Interviewer: What is the target, and where does the binder sit?

Designer: It is a bacterial GxxExxY protein, possibly just one domain. A nanobody covers a site formed by a helix, an adjoining loop and a strand. All structures and binding outcomes here are computed, not measured.

Interviewer: The target sequence is: MEEKILYKDESYELVGCAYRVFNSLGYGDHERIYGNAYVIELEEKGFKFKRELCCRRFHKGKQVGKYFLDFLVKKEHHIVVELKVGREIHLRFKKQVLQYLQATGIRLGIIFLFSPSGVVFERIIL

The starting nanobody, numbered sequentially along its chain, is: EVQLVESGGGVVQPGGSLRLSCVASRIPFPQSFMAWYRQTPGNQRDWLATIFPNDNTIYADSVKGRFTVSRDNAKNTVYLQMNSLRPEDTALYYCRDNDESYWGQGTLVTVSS

The predicted pose of the binder on its target:
Amino acid sequence: MEEKILYKDESYELVGCAYRVFNSLGYGDHERIYGNAYVIELEEKGFKFKRELCCRRFHKGKQVGKYFLDFLVKKEHHIVVELKVGREIHLRFKKQVLQYLQATGIRLGIIFLFSPSGVVFERIIL
Amino acid sequence: EVQLVESGGGVVQPGGSLRLSCVASRIPFPQSFMAWYRQTPGNQRDWLATIFPNDNTIYADSVKGRFTVSRDNAKNTVYLQMNSLRPEDTALYYCRDNDESYWGQGTLVTVSS
């Protein structure tokens, strides 16, 4: 049987990090607070990471805008991690992650939603 | 619509065991990420364990070594085996599909002497 979880060990660790943040904070804090807690989790698990990945958009060779993704993380493989607080993962967020993966050749992004109903996550695979 | 039905709760003495079941309908169960949560009055739900489509599992520290999650894809059922139960495990227990935002009615576990 072919493996169904790309970069499975790193995926499990990153998912575990989000769950532990949720158990500590619950729902109702500002998104930045979840990001700061996630940094603590990444450090404890030995991930290297960068925050606030700048993604620029162009029209006719001129920059017309930019957006930011929360994390690029690594142990063995580069993985994009995006954190959101709310009730659903909007299509806009999925498209932004996918665009970054396509531009960089990174194969996996994970969006974590901290919601009143618990942690929801979606994996975006190139 | 998706339906999640938890069962197997009851009253048990400290140190005892229970096995909870969650039957899911109208989801692509073999590909699902299934999780167990619990809730005490006045508190938010706490995550306990998740079982992945490939049957790998992760656990909250509070239950690691005592609880085991498993699944039976033929029956669209996820299980939570709870051993060495403590009074602090008294709660309403829920299962959840990661891809859907549904909660069932839950099943009550009471651990008391």

How do they meet?

Designer: The binder's CDR2 lies against the target's Tyr12, Val15 and Tyr19 on the helix, and CDR3 follows the target's strand at Val119 and Phe121. Framework residues touch both regions. Residues we change are always the binder's, and the partners they contact are the target's.

Interviewer: The first candidate changes Asn98 to Phe in CDR3. Asn98 packs against Phe121 and hydrogen-bonds to its backbone. What happens?

Designer: Predicted affinity decreases sharply, and no reliable pose emerges. A phenyl ring cannot replace the amide's hydrogen bonding, which probably matters here.

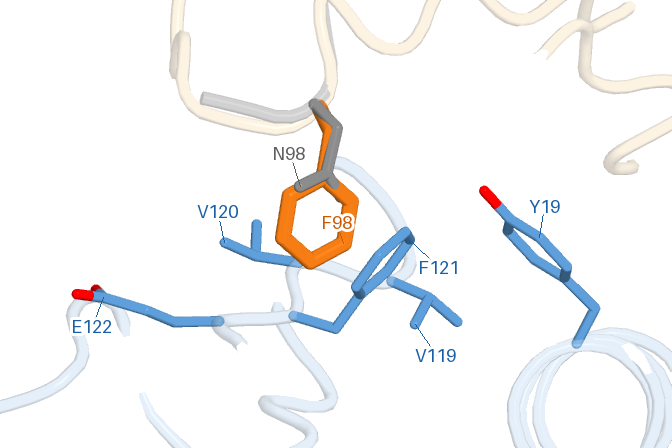
Asn98 to Phe, laid onto the earlier pose near Val120 and Phe121, with the old side chain gray, the new orange and target residues blue. In every panel, a dashed line is a polar contact in that particular model; the text follows the consensus of the predictions, so the two can differ.

Interviewer: What about Asn56 to Gly in CDR2? Asn56 rests against Tyr12 and hydrogen-bonds to it.

Designer: The candidate is predicted to bind far more weakly, with no dependable placement. Glycine removes the side chain and may also loosen the loop.

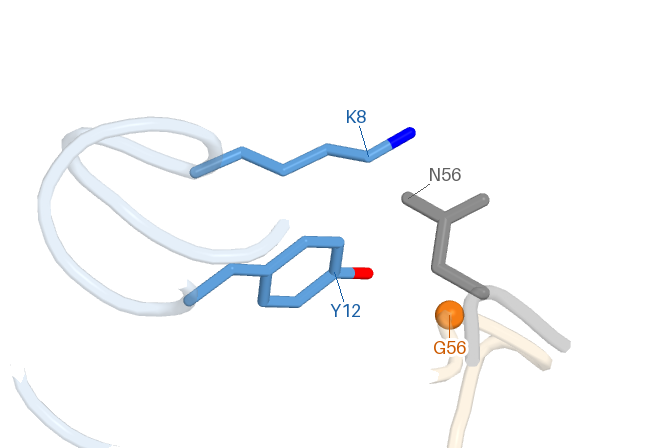
Asn56 to Gly, with the target's Lys8 and Tyr12.

Interviewer: In CDR3, Arg96 hydrogen-bonds to the backbone of Ser117 and Val119. How does Arg96 to Leu fare?

Designer: It is predicted to bind more tightly and becomes the best design so far. Leucine gives up those bonds and packs against Val120. This stretch of strand may prefer an uncharged neighbor.

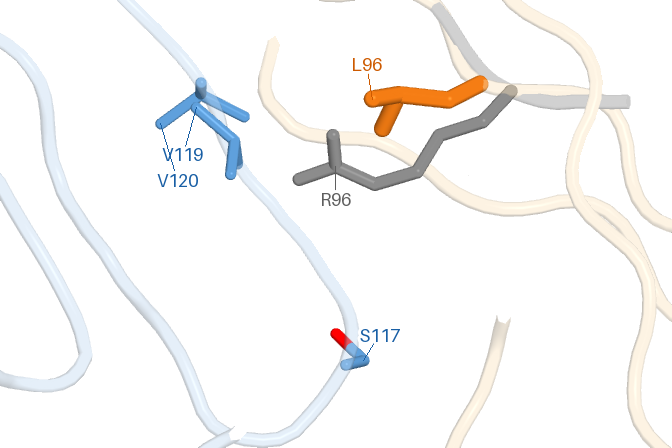
Arg96 to Leu, with the target's Ser117, Val119 and Val120.

Interviewer: With Leu96 in place, Asn98 touches Val120 and Phe121 and keeps its backbone bond. What does Asn98 to Gln do?

Designer: By the model, it is much less likely to bind, and its pose is uncertain. Glutamine keeps the amide but is one carbon longer, so reach seems to matter as well as chemistry.

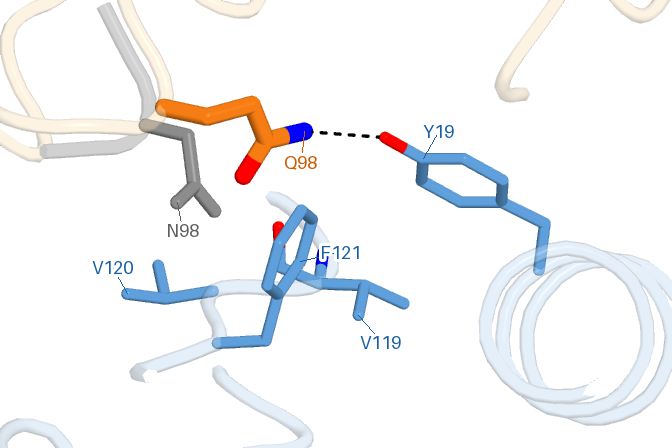
Asn98 to Gln, with the target's Val119, Val120 and Phe121.

Interviewer: Next come Phe52 to Trp, Asn54 to Val and Asn56 to Tyr, all in CDR2. Phe52 contacts Ile5, Tyr12 and Val15, while both asparagines hydrogen-bond to Tyr12.

Designer: The combination is predicted to be strongly deleterious, and the model cannot place it confidently. Larger rings and lost amides could each disturb the fit around Tyr12, but their effects cannot be separated.

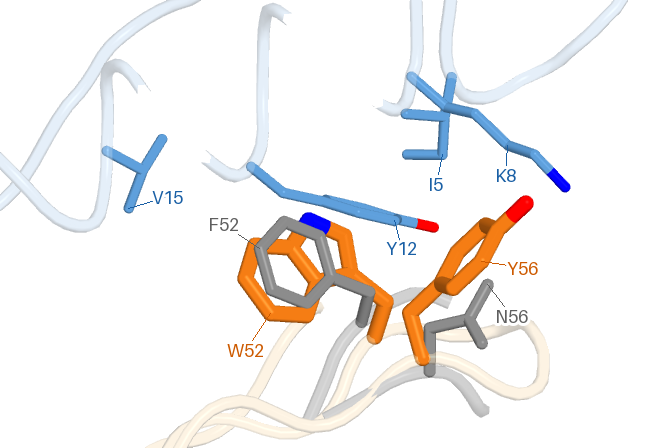
Phe52 to Trp and Asn56 to Tyr, laid onto the earlier pose near Ile5, Tyr12 and Val15.

Interviewer: And Asn56 to Ser alone, replacing the amide that packs and hydrogen-bonds at Tyr12?

Designer: Predicted affinity decreases greatly, with no convincing pose. Serine is polar, but perhaps too short to stand in for asparagine.

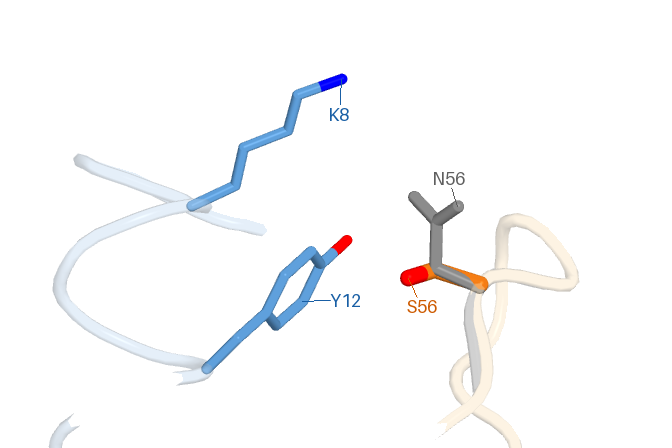
Asn56 to Ser, laid onto the earlier pose near Lys8 and Tyr12.

Interviewer: Take Phe33 to Leu in CDR1, Asn56 to Pro, and Ser101 to Leu in CDR3. Phe33 lies against Phe121, Asn56 bonds to Tyr12, and Ser101 only grazes Val120.

Designer: This candidate is predicted to bind much worse. Leu33 still meets Phe121, Pro56 touches Tyr12, and Leu101 packs against Val120. However, the hydrogen bonds to Tyr12 from positions 54 and 56 both disappear. That loss may contribute, though no single change can be blamed.

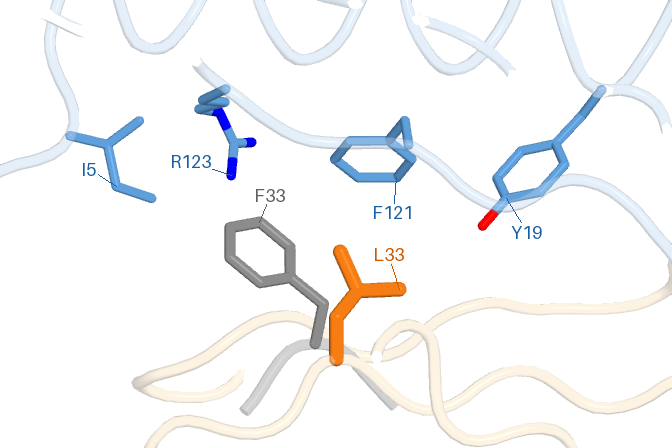
Phe33 to Leu, with the target's Ile5, Phe121 and Arg123.

Interviewer: What about Ser101 to Asn alone, where serine just brushes Val120?

Designer: Predicted affinity increases, making this the best design so far. Asn101 packs against Val120, while Phe33 gains contact with Arg123 and the framework's Gln44 packs against Tyr27. The larger side chain plausibly fills a gap and settles the binder more closely.

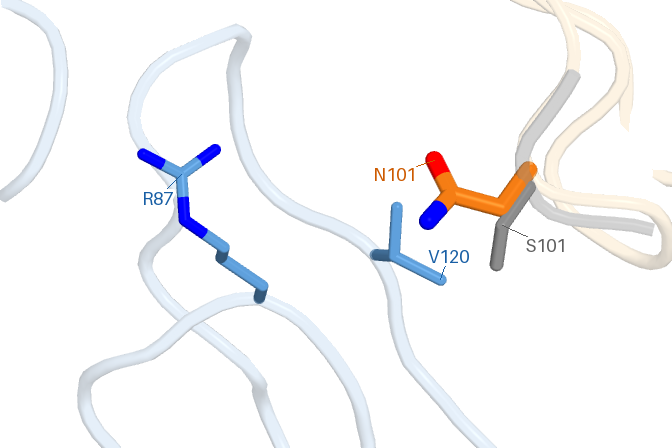
Ser101 to Asn, with the target's Arg87 and Val120.

Interviewer: Now Leu96 and Asn101 are both carried forward, and Asn56 still packs and hydrogen-bonds at Tyr12. What does Asn56 to Ser do in this setting?

Designer: It is again predicted to bind far more weakly. This time there is a pose, in which Ser56 touches Tyr12 without the hydrogen bond. That supports the idea that serine falls short.

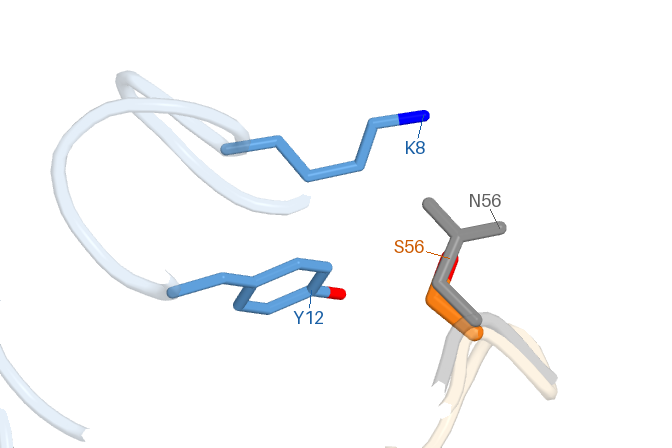
Asn56 to Ser, with the target's Lys8 and Tyr12.

Interviewer: How about Asn98 to Val, at the residue that lies against Phe121 and bonds to its backbone?

Designer: The model makes binding much less likely and offers no trustworthy pose. Valine is close to asparagine in size, which suggests that compactness without the polar group is not enough.

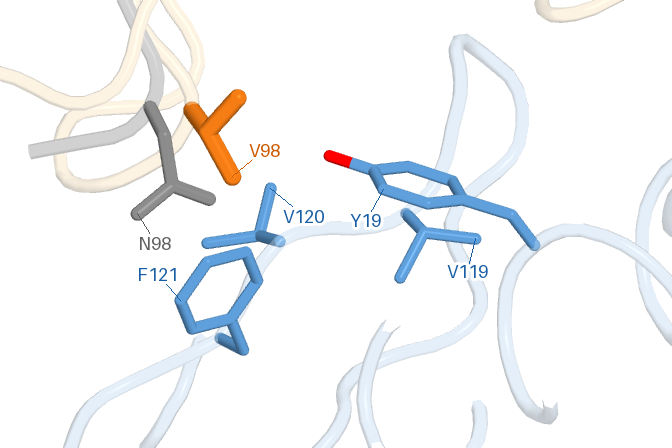
Asn98 to Val, with the target's Val119, Val120 and Phe121.

Interviewer: Consider Ala35 to Ile in CDR1, with Thr50 to Ile and Ile58 to Leu in CDR2. Ala35 scarcely reaches Tyr19, Thr50 packs and hydrogen-bonds there, and Ile58 contacts Val15 and Tyr19.

Designer: Together they are predicted to be highly deleterious, leaving the pose unresolved. They remove a hydroxyl and add bulk around Tyr19. Either could be responsible, as could leucine's different branching.

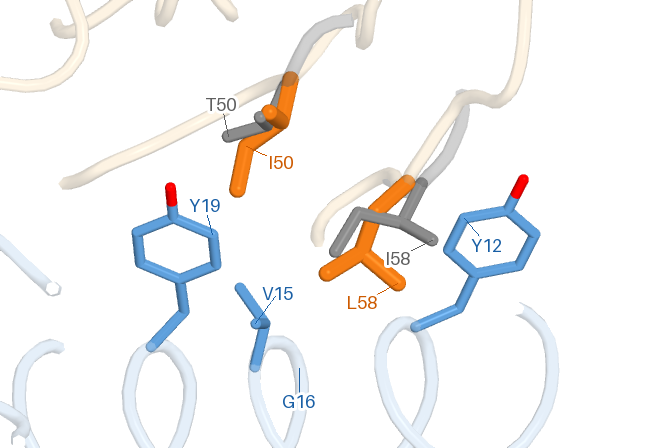
Ile58 to Leu and Thr50 to Ile, laid onto the earlier pose near Val15 and Tyr19.

Interviewer: And Asn98 to Tyr, putting a ring with a hydroxyl where the amide meets Phe121 and its backbone?

Designer: Predicted binding is far worse, with no settled pose. The hydroxyl probably sits too far out to replace the amide. Like Phe, Gln and Val, tyrosine lacks asparagine's combination of short reach and polarity.

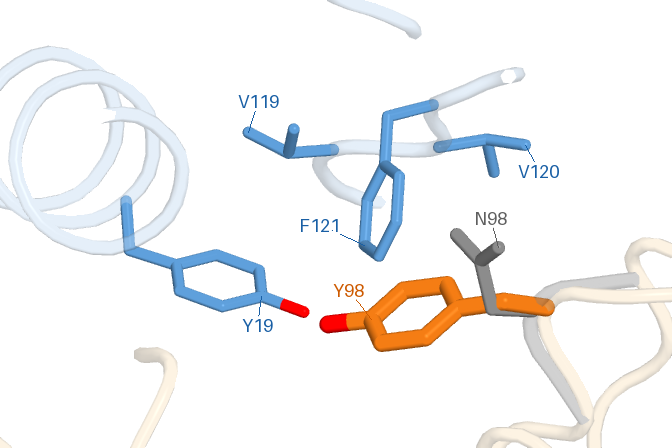
Asn98 to Tyr, laid onto the earlier pose near Val120 and Phe121.

Interviewer: In the best design so far, Leu96 makes only glancing contact with Val119. What follows from Leu96 to Lys?

Designer: A large decrease in predicted affinity. Lys96 hydrogen-bonds to the Val119 backbone, but Phe33 loses Arg123, Phe52 loses Ile5, and Asn56 loses its bond to Tyr12. Since arginine also trails leucine, positive charge may be unwelcome here.

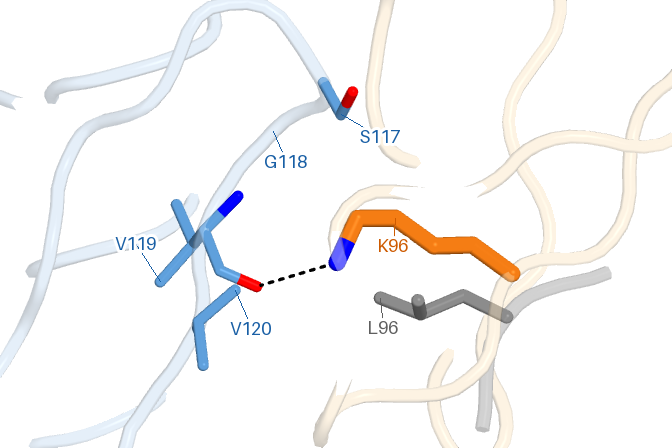
Leu96 to Lys, with the target's Ser117, Val119 and Val120.

Interviewer: Phe52 spans Ile5, Tyr12 and Val15. How does Phe52 to Leu do?

Designer: It is predicted to bind much more weakly. Leu52 keeps only Tyr12, while Ile58 loses Tyr19 and Gln44 stops packing against Tyr27. Asn101 gains hydrogen bonds to Ser117 and the Arg87 backbone, apparently without compensating. Leucine seems too small to cover this patch.

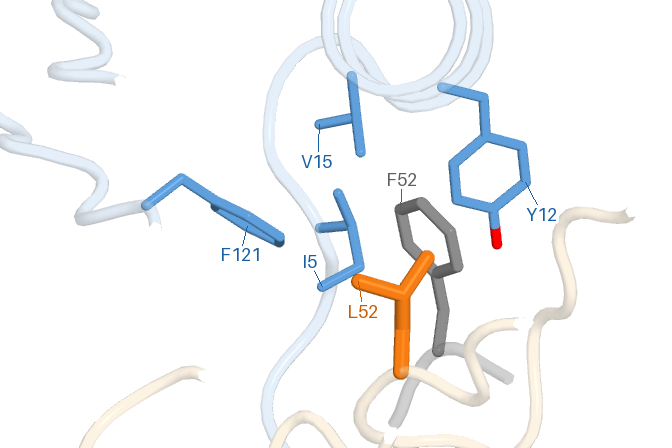
Phe52 to Leu, with the target's Ile5, Tyr12 and Val15.

Interviewer: And Phe52 to Tyr, for that same ring against Ile5, Tyr12 and Val15?

Designer: This candidate is far less likely to bind, by the model, and has no reliable pose. Only a hydroxyl is added, so the patch may lack room or a polar partner for it.

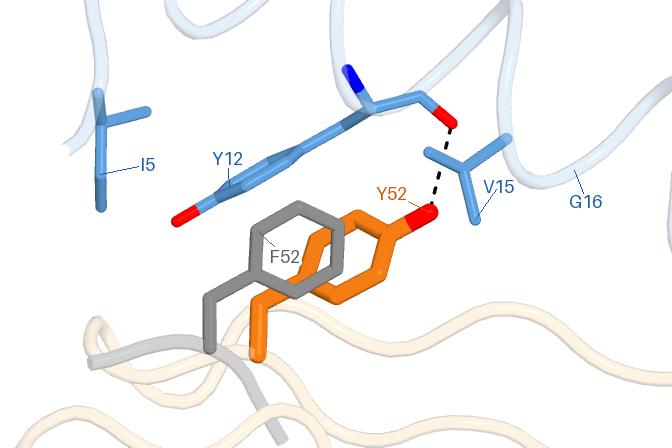
Phe52 to Tyr, with the target's Ile5, Tyr12, Val15 and Gly16.

Interviewer: What of Phe52 to Ile, Ile58 to Asn and Asn98 to Gln? Phe52 covers that patch, Ile58 touches Val15 and Tyr19, and Asn98 bonds to the Phe121 backbone.

Designer: Predicted affinity drops steeply, and the placement is uncertain. Gln98 was already unfavorable alone, so this says little about the other changes, although both reduce nonpolar surface facing the helix.

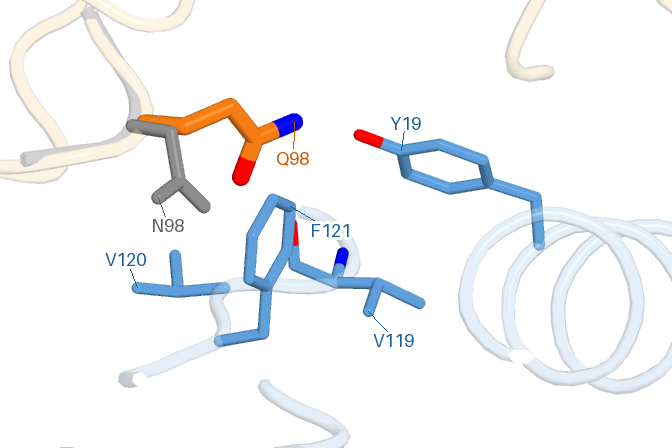
Asn98 to Gln, laid onto the earlier pose near Val120 and Phe121.

Interviewer: Take Gln31 to Ser in CDR1, Asn54 to Asp and Leu96 to Gln. Gln31 has no lasting target contact, Asn54 touches Ile5 and hydrogen-bonds to Tyr12, and Leu96 skims Val119.

Designer: The candidate is predicted to bind far more tightly and becomes the best design so far. Asp54 forms a salt bridge with Lys8 and packs against Tyr12 while keeping that hydrogen bond. Gln96 bonds to the Val119 backbone without bringing a charge. Ser31 makes no steady contact, and Phe33 loses Arg123 while Phe52 loses Ile5. The new polar interactions plausibly explain the gain, but no change is isolated.

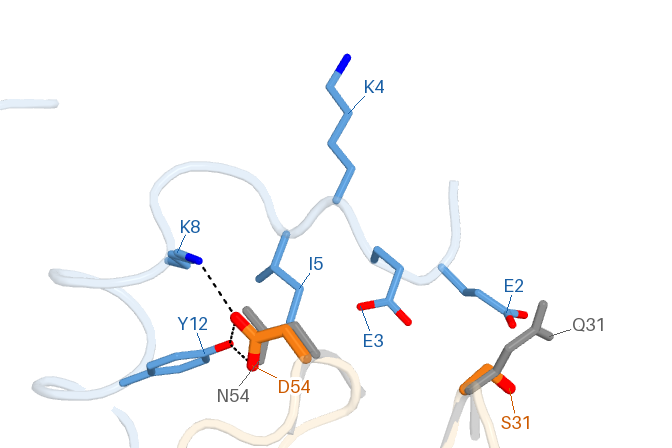
Asn54 to Asp and Gln31 to Ser, with the target's Ile5, Lys8 and Tyr12.

Interviewer: Which design is best overall?

Designer: That last one, which differs from the start by Ser31, Asp54, Gln96 and Asn101. It is predicted to bind far better than the starting nanobody, with a confidently modelled interface.

Its sequence is: EVQLVESGGGVVQPGGSLRLSCVASRIPFPSSFMAWYRQTPGNQRDWLATIFPDDNTIYADSVKGRFTVSRDNAKNTVYLQMNSLRPEDTALYYCQDNDENYWGQGTLVTVSS

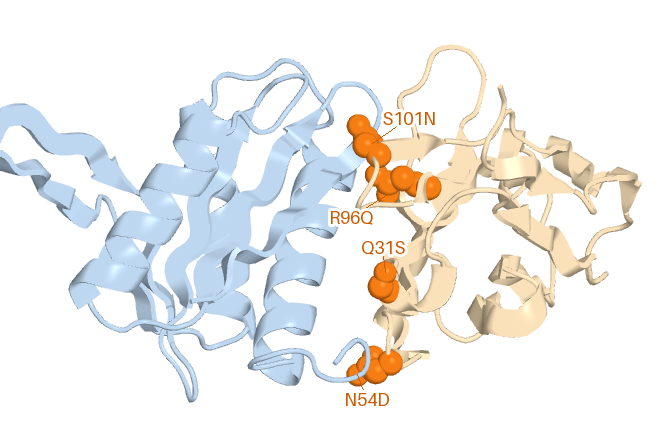
The final complex, with the target pale blue, the binder pale orange and side chains that differ from the start as orange spheres.

Interviewer: So what does this target want from a binder?

Designer: Along the helix, the predictions favor Phe52 against the target's Tyr12 and Val15, and Asn56 beside Tyr12, although Asn56 shows only packing in the final model. The best design also pairs acidic Asp54 with Lys8, and keeps Thr50's hydroxyl and nonpolar Ile58 at Tyr19.

Along the strand, they favor Asn98's short amide at the Phe121 backbone, an uncharged residue at 96, and Asn101 against Val120. The binder's Phe33 covers Ile5 and Phe121. Its framework shares the interface, with Tyr37 at Phe22 and Val119, Trp47 at Tyr19 and Asn23, and Trp103 at Ser117, though these were never varied.

The predictions argue against positive charge at 96, shrinking Asn56, trading Phe52 for a smaller or more polar side chain, and making Asn98 longer, aromatic or nonpolar.